Minibinder mutations against a gamma-glutamylcyclotransferase AIG2-like protein

The target is a bacterial gamma-glutamylcyclotransferase AIG2-like domain-containing protein, or possibly one domain of it.

Target sequence: MTDNPETRLIVYGSLAPGGANAFMLAGLVGEWHQCRIRGHLGAYRGFKSFRYDPQGPEHPAWLLESAELPGVIPDLDDFEGEEYQRLIIPAQVNNRWVMAQVYEGQYVDEG

Starting binder: MVLEKVKGESDVKFRLRVAMYKAYKEFLKEEKNKLLRAILKRMIRMAENGILPILPNRIYKRLTPGR

The two are predicted to dock like this:
Amino acid sequence: MTDNPETRLIVYGSLAPGGANAFMLAGLVGEWHQCRIRGHLGAYRGFKSFRYDPQGPEHPAWLLESAELPGVIPDLDDFEGEEYQRLIIPAQVNNRWVMAQVYEGQYVDEG
Amino acid sequence: MVLEKVKGESDVKFRLRVAMYKAYKEFLKEEKNKLLRAILKRMIRMAENGILPILPNRIYKRLTPGR
């Protein structure tokens, strides 16, 4: 696995394998791994909303490694919209930490 | 119908356009809401015409509650 976060995307919601929007990533040539990420997983208007926190609890997620990812990132940004901001965070694959992109939720429901 | 790559379109963009086209056609088979059906038909036509048919997730999700 290379040390290039630009070719890595963490998915924790509907883009994941078997999810409702998995078709958005199904055509990318790459490898899928299960991973773990630290932070707080909540919701905003029915959407999963993850906020990174290196001291937060661990959550399972998927990691896509694909050299083709940079070519479609702008389209994924359009798809995800303003409710998310893309940032680079550490993810644990097996016993190794790698840096990868994630769509961090910008809002959480207040109740 | 088999979509074809358009001039200047990268391989990955073409595969994405095909994936969206196929997904929207599957969604249309079961969709009964007239507004969503019209949107899906427009997306399919865009894909057929070589245009990447992005339907923002929040819009689709609002039209398909419980899915």

All structures and binding effects described here are computed, and none has been measured.

Candidate 1 makes the mutation F27M in the starting binder, which serves as the template, and predicted binding is weaker. In the binder's first helix, both side chains rest against target F23. A flexible methionine may match that aromatic ring less well than another ring does, so the template keeps F27.

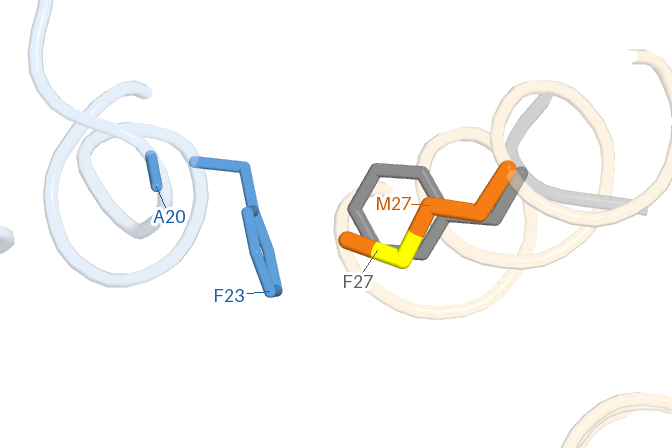
Binder mutation F27M near target A20 and F23, with the old side chain in gray, the new one in orange and target residues in blue. The close-ups each come from a single predicted structure, whose polar contacts are dashed; only those that persist from model to model count as bonds in the text.

Candidate 2, R58N, gives a predicted loss. R58, in the binder's third helix, forms a salt bridge with target E83. Asparagine still touches that glutamate and hydrogen bonds to it, which suggests that a short, neutral partner cannot replace a long, charged one.

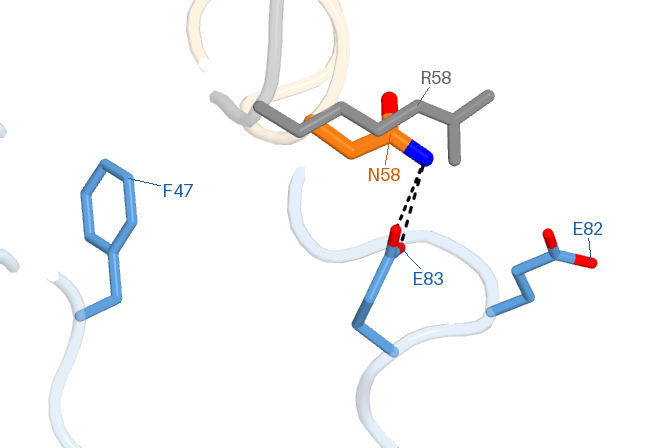
Binder mutation R58N with target F47, E82 and E83.

With K13R in candidate 3, predicted binding is much weaker. The template's K13, in the first helix, lies against target D75 and pairs with its charge. The variant has no reliably modelled complex, so contacts cannot explain the loss, but keeping the positive charge is apparently not enough.

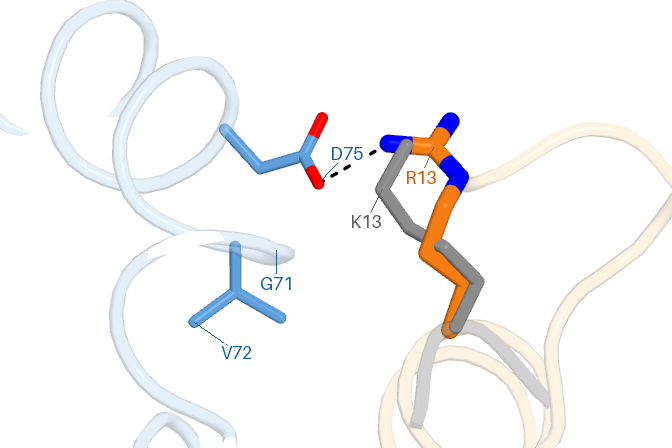
Binder mutation K13R beside target G71, V72 and D75.

Candidate 4 carries R15H and shows a large predicted loss. From the binder's first helix, R15 hydrogen bonds to the backbone of target G27 and forms a salt bridge with target E68. Histidine is shorter and mostly neutral, so it probably cannot do both, although the variant's placement is uncertain.

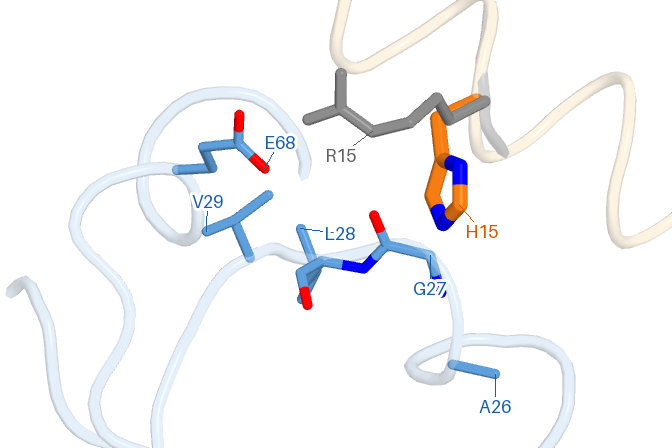
Binder mutation R15H, overlaid on the template's pose, with target G27, L28 and E68.

Candidate 5 introduces R58P, and predicted binding falls sharply. No dependable binding arrangement emerges. Proline cannot make the salt bridge to target E83, and it may also distort the binder's third helix, which could explain why it fares worse than asparagine.

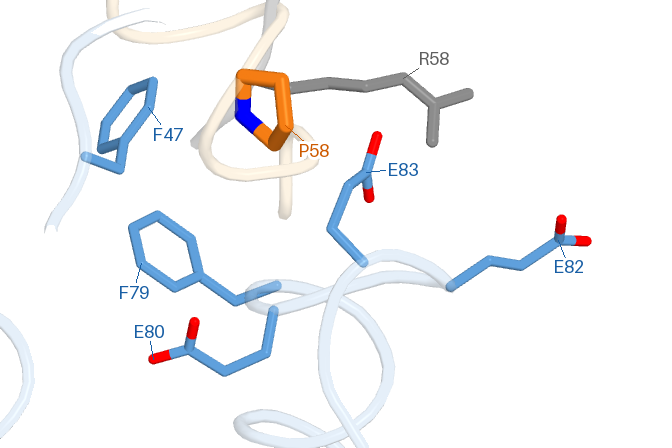
Binder mutation R58P near target F79, E80 and E83.

For candidate 6, R15M, the predicted loss is large, and the binder cannot be placed with confidence. Methionine retains much of arginine's length but offers no charge for target E68 and no side-chain donor for the target G27 backbone. Together with histidine, it points to a need for arginine's polar tip.

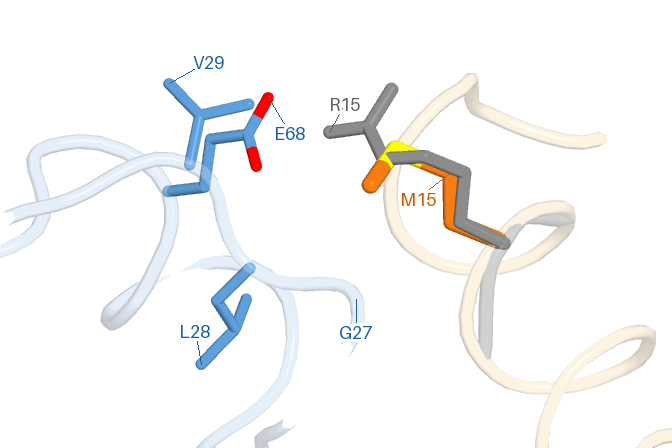
Binder mutation R15M, overlaid on the template's pose, with target G27, V29 and E68.

L16W, in candidate 7, makes predicted binding far weaker. The template's L16 extends from the first helix to meet the hydrophobic target residues M24 and V72. Tryptophan may be too bulky for that space, though the modelled complex is too uncertain to show this.

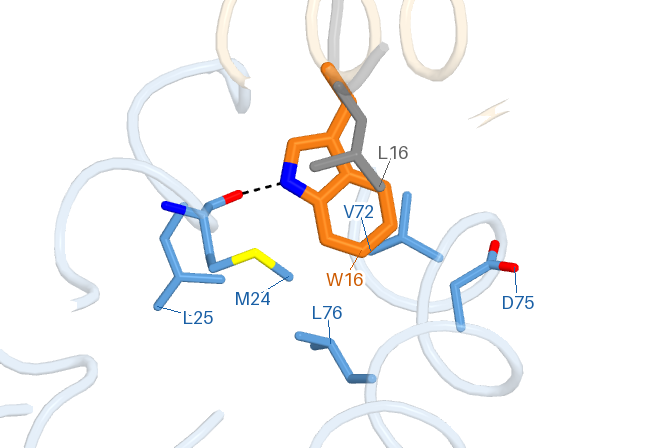
Binder mutation L16W among target M24, V72 and L76.

Candidate 8 carries L35K and shows a predicted gain. Position 35 is in the binder's second helix, where neither residue makes lasting contact with the target, so the contacts do not explain the result. Lysine might suit an exposed position better, or complement the acidic target from a distance. This candidate becomes the template.

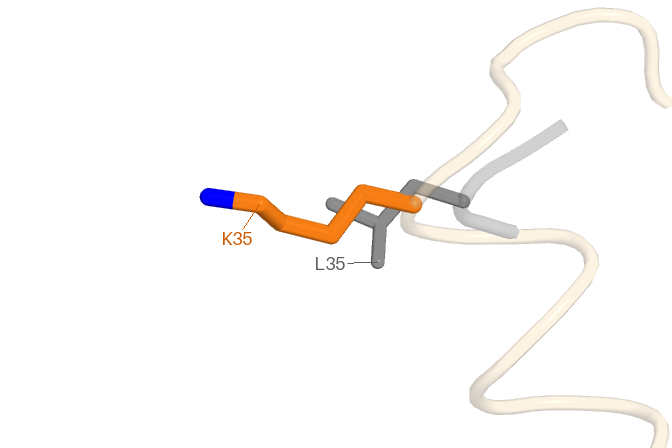
Binder mutation L35K, with no target residue near enough to draw.

Candidate 9 adds M20F, and predicted binding is much weaker. M20, in the binder's first helix, nestles against target F23 and M24. The variant yields no trustworthy pose. One possibility is that a rigid ring cannot follow a surface that flexible methionine can.

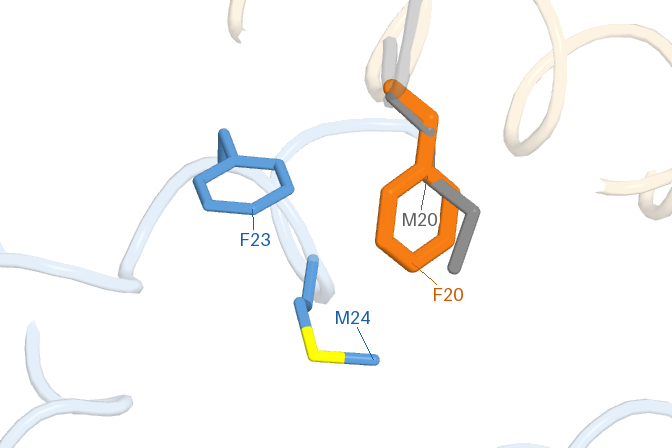
Binder mutation M20F with target F23 and M24.

In candidate 10, N57L brings a large predicted loss. The template's N57, in the third helix, touches target F47 and F79 and hydrogen bonds to target N21. Leucine keeps the aromatic contacts and a backbone-to-backbone hydrogen bond with target F79, but drops the bond to target N21. Placing a nonpolar group beside that polar residue is a plausible cause.

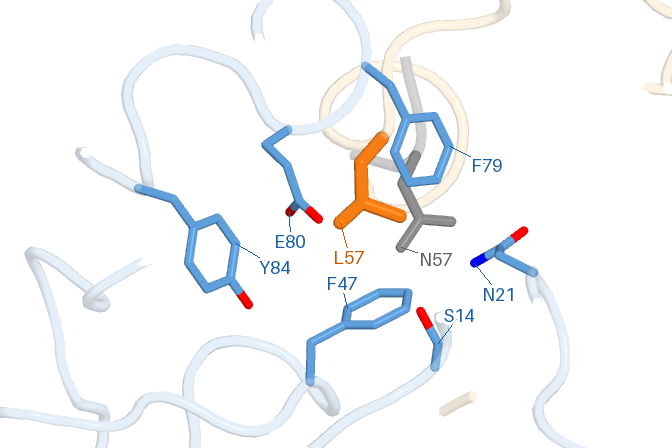
Binder mutation N57L among target N21, F47 and F79.

Candidate 11, E4K, leaves predicted binding essentially unchanged. This binder loop position has no persistent target contact with either side chain. Extra positive charge therefore does not seem to help everywhere, and the template keeps E4.

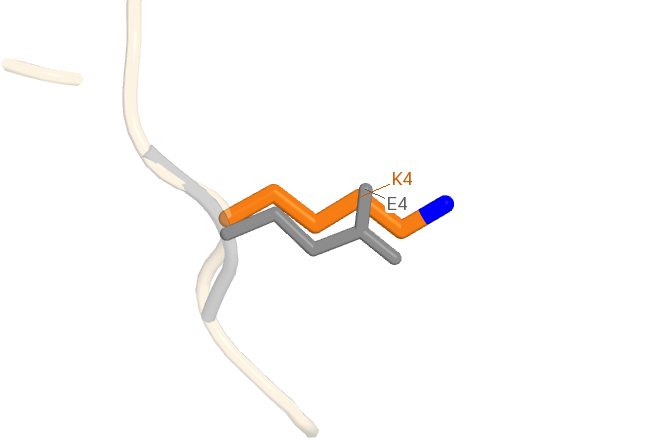
Binder mutation E4K, with no target residue within drawing range.

With L55K in candidate 12, predicted binding is stronger. The template's L55, in the third helix, only grazes target F79, and the lysine has no steady partner in this model, but the binder shifts. Binder R58 now touches target F79 and hydrogen bonds to the backbone of target D78, while binder K61 hydrogen bonds to the backbone of target F79. In exchange, binder L52 leaves target D75, and binder N57 loses its backbone bond to target F79. The gain may come from this rearrangement. The template now carries L35K and L55K.

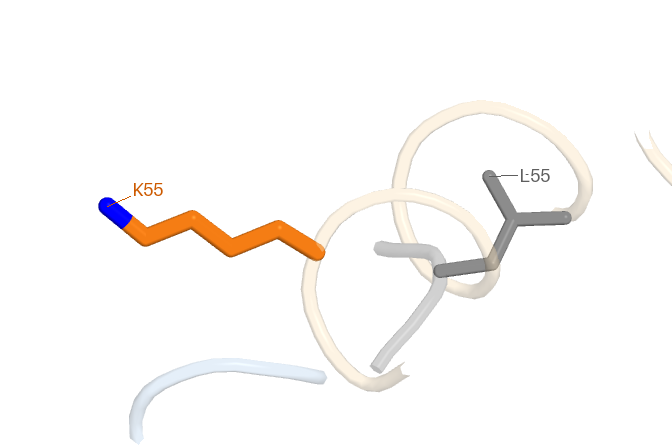
Binder mutation L55K, with no target residue close enough to show.

Candidate 13 introduces K61W, and predicted binding is far weaker. K61, in the template's third helix, lies along target F47 and F79, bonds to the latter's backbone and forms a salt bridge with target E80. Tryptophan keeps the ring contacts, reaches target A20 and hydrogen bonds to target N21, but gives up lysine's polar interactions. Binder R58 also loses its bond to the target D78 backbone, and binder P65 leaves target G46 and F47. The added surface apparently cannot compensate.

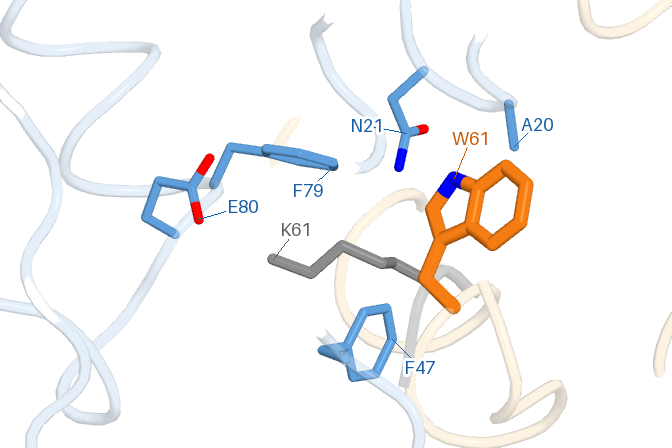
Binder mutation K61W with target A20, N21, F47, F79 and E80.

A19K, in candidate 14, produces a large predicted loss. The template's A19, in the first helix, just brushes target F23, and the variant has no reliable placement. A long, charged side chain may be hard to accommodate so near that hydrophobic ring.

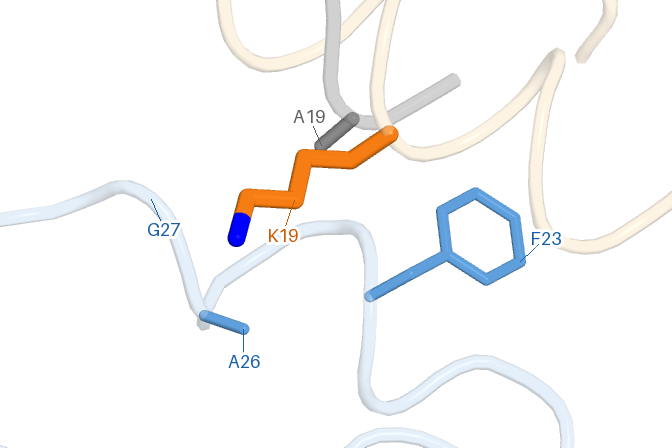
Binder mutation A19K near target F23, A26 and G27.

Candidate 15 makes the mutation A23M, and predicted binding drops steeply. Both side chains contact target F23 from the binder's first helix, so the contacts offer no clear explanation. The larger one may prevent the helix from sitting as closely.

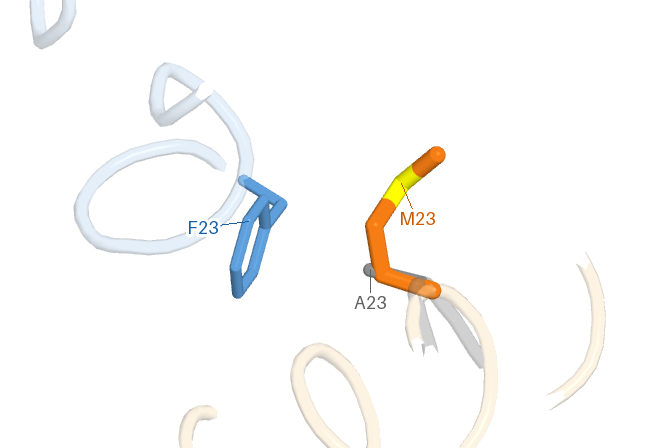
Binder mutation A23M beside target F23.

Candidate 16, M in place of lysine through K61M, gives a large predicted loss. Methionine only skims target F47 and F79, and its side chain cannot bond to target E80 or the target F79 backbone as lysine does. Binder R58 loses its hydrogen bond to the target D78 backbone, and binder R62 comes near the like-charged target R45. The lysine's charged end seems to help hold this helix in position.

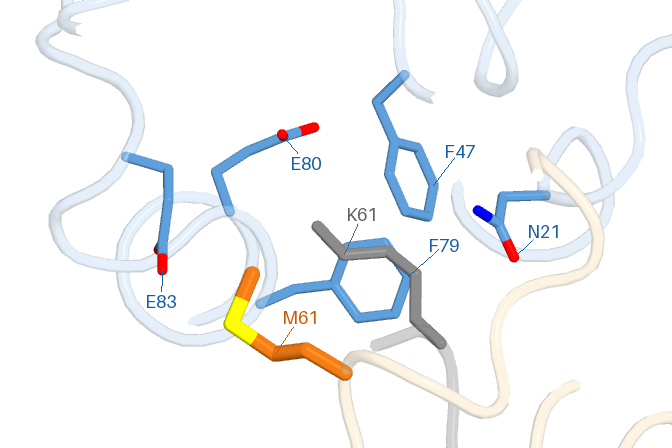
Binder mutation K61M with target F47, F79 and E80.

In candidate 17, Y24F brings a predicted gain. Either ring contacts target F23 from the binder's first helix, and elsewhere binder R58 gains a salt bridge with target D78. Removing the hydroxyl may suit the hydrophobic patch, although any link to the new salt bridge is unclear. Y24F joins the template.

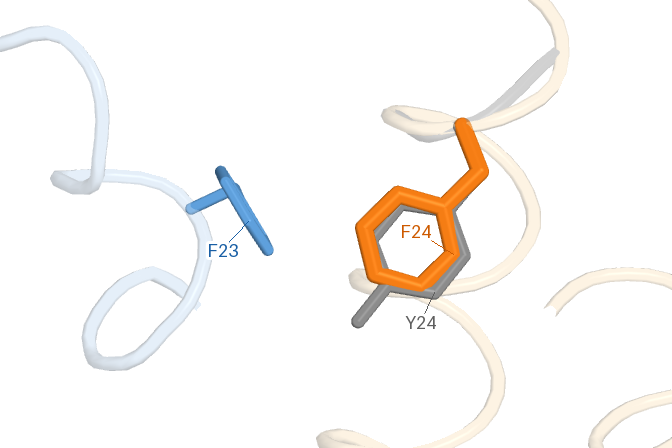
Binder mutation Y24F beside target F23.

Candidate 18 carries K61H, and predicted binding is much weaker. Histidine stays against target F47 and F79 and hydrogen bonds to target N21, but loses the salt bridge to target E80 and the bond to the target F79 backbone. The salt bridge between binder R58 and target D78 also disappears. As with tryptophan and methionine, the likely shortfall is a positive charge on a long side chain.

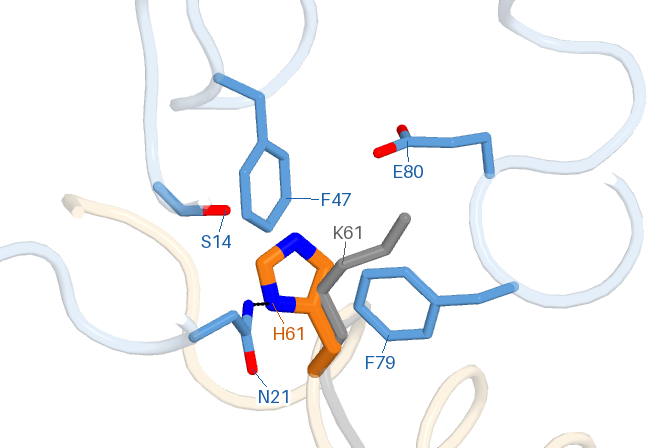
Binder mutation K61H among target N21, F47, F79 and E80.

The best design overall is candidate 17, which combines Y24F, L35K and L55K. Its predicted binding is much stronger than that of the starting binder, and its interface is modelled with confidence.

Final binder: MVLEKVKGESDVKFRLRVAMYKAFKEFLKEEKNKKLRAILKRMIRMAENGILPIKPNRIYKRLTPGR

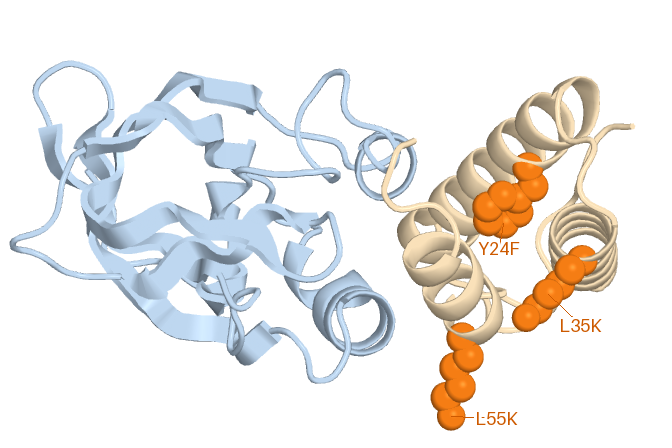
The whole final complex, with the target in pale blue, the binder in pale orange and the side chains from Y24F, L35K and L55K as orange spheres.

The predictions favor a binder that covers this target's hydrophobic patches closely and meets its acidic residues with well-placed positive charges. In the first helix, binder M20, A23, F24 and F27 surround target F23, while binder V12 and L16 cover target L28, V72 and M24. Among the residues compared, the preferences are leucine at binder position 16, methionine at 20, small alanines at 19 and 23, and phenylalanines at 24 and 27. Alongside them, binder K13 pairs with target D75, and binder R15 with target E68 and the G27 backbone.

In the third helix, the predictions favor long, positive side chains at binder R58 and K61, which in the final model pair with target D78 and E80 and bond to the nearby backbone. Binder I54, N57, K61 and the loop residue P65 cover the region around target F47 and F79. Asparagine is preferred to leucine at binder position 57, although its bond to target N21 is absent from the final model. In that model, binder K55 touches target D78, and binder R62 supplies the salt bridge to target E83.

The predictions disfavor adding bulk to the first helix's contact face, putting proline at binder position 58, and removing the charge of binder R15, R58 or K61. Even arginine for binder K13 is a large predicted loss. The predicted gains come from removing a hydroxyl beside target F23 and from replacing binder leucines that make little or no target contact with lysine.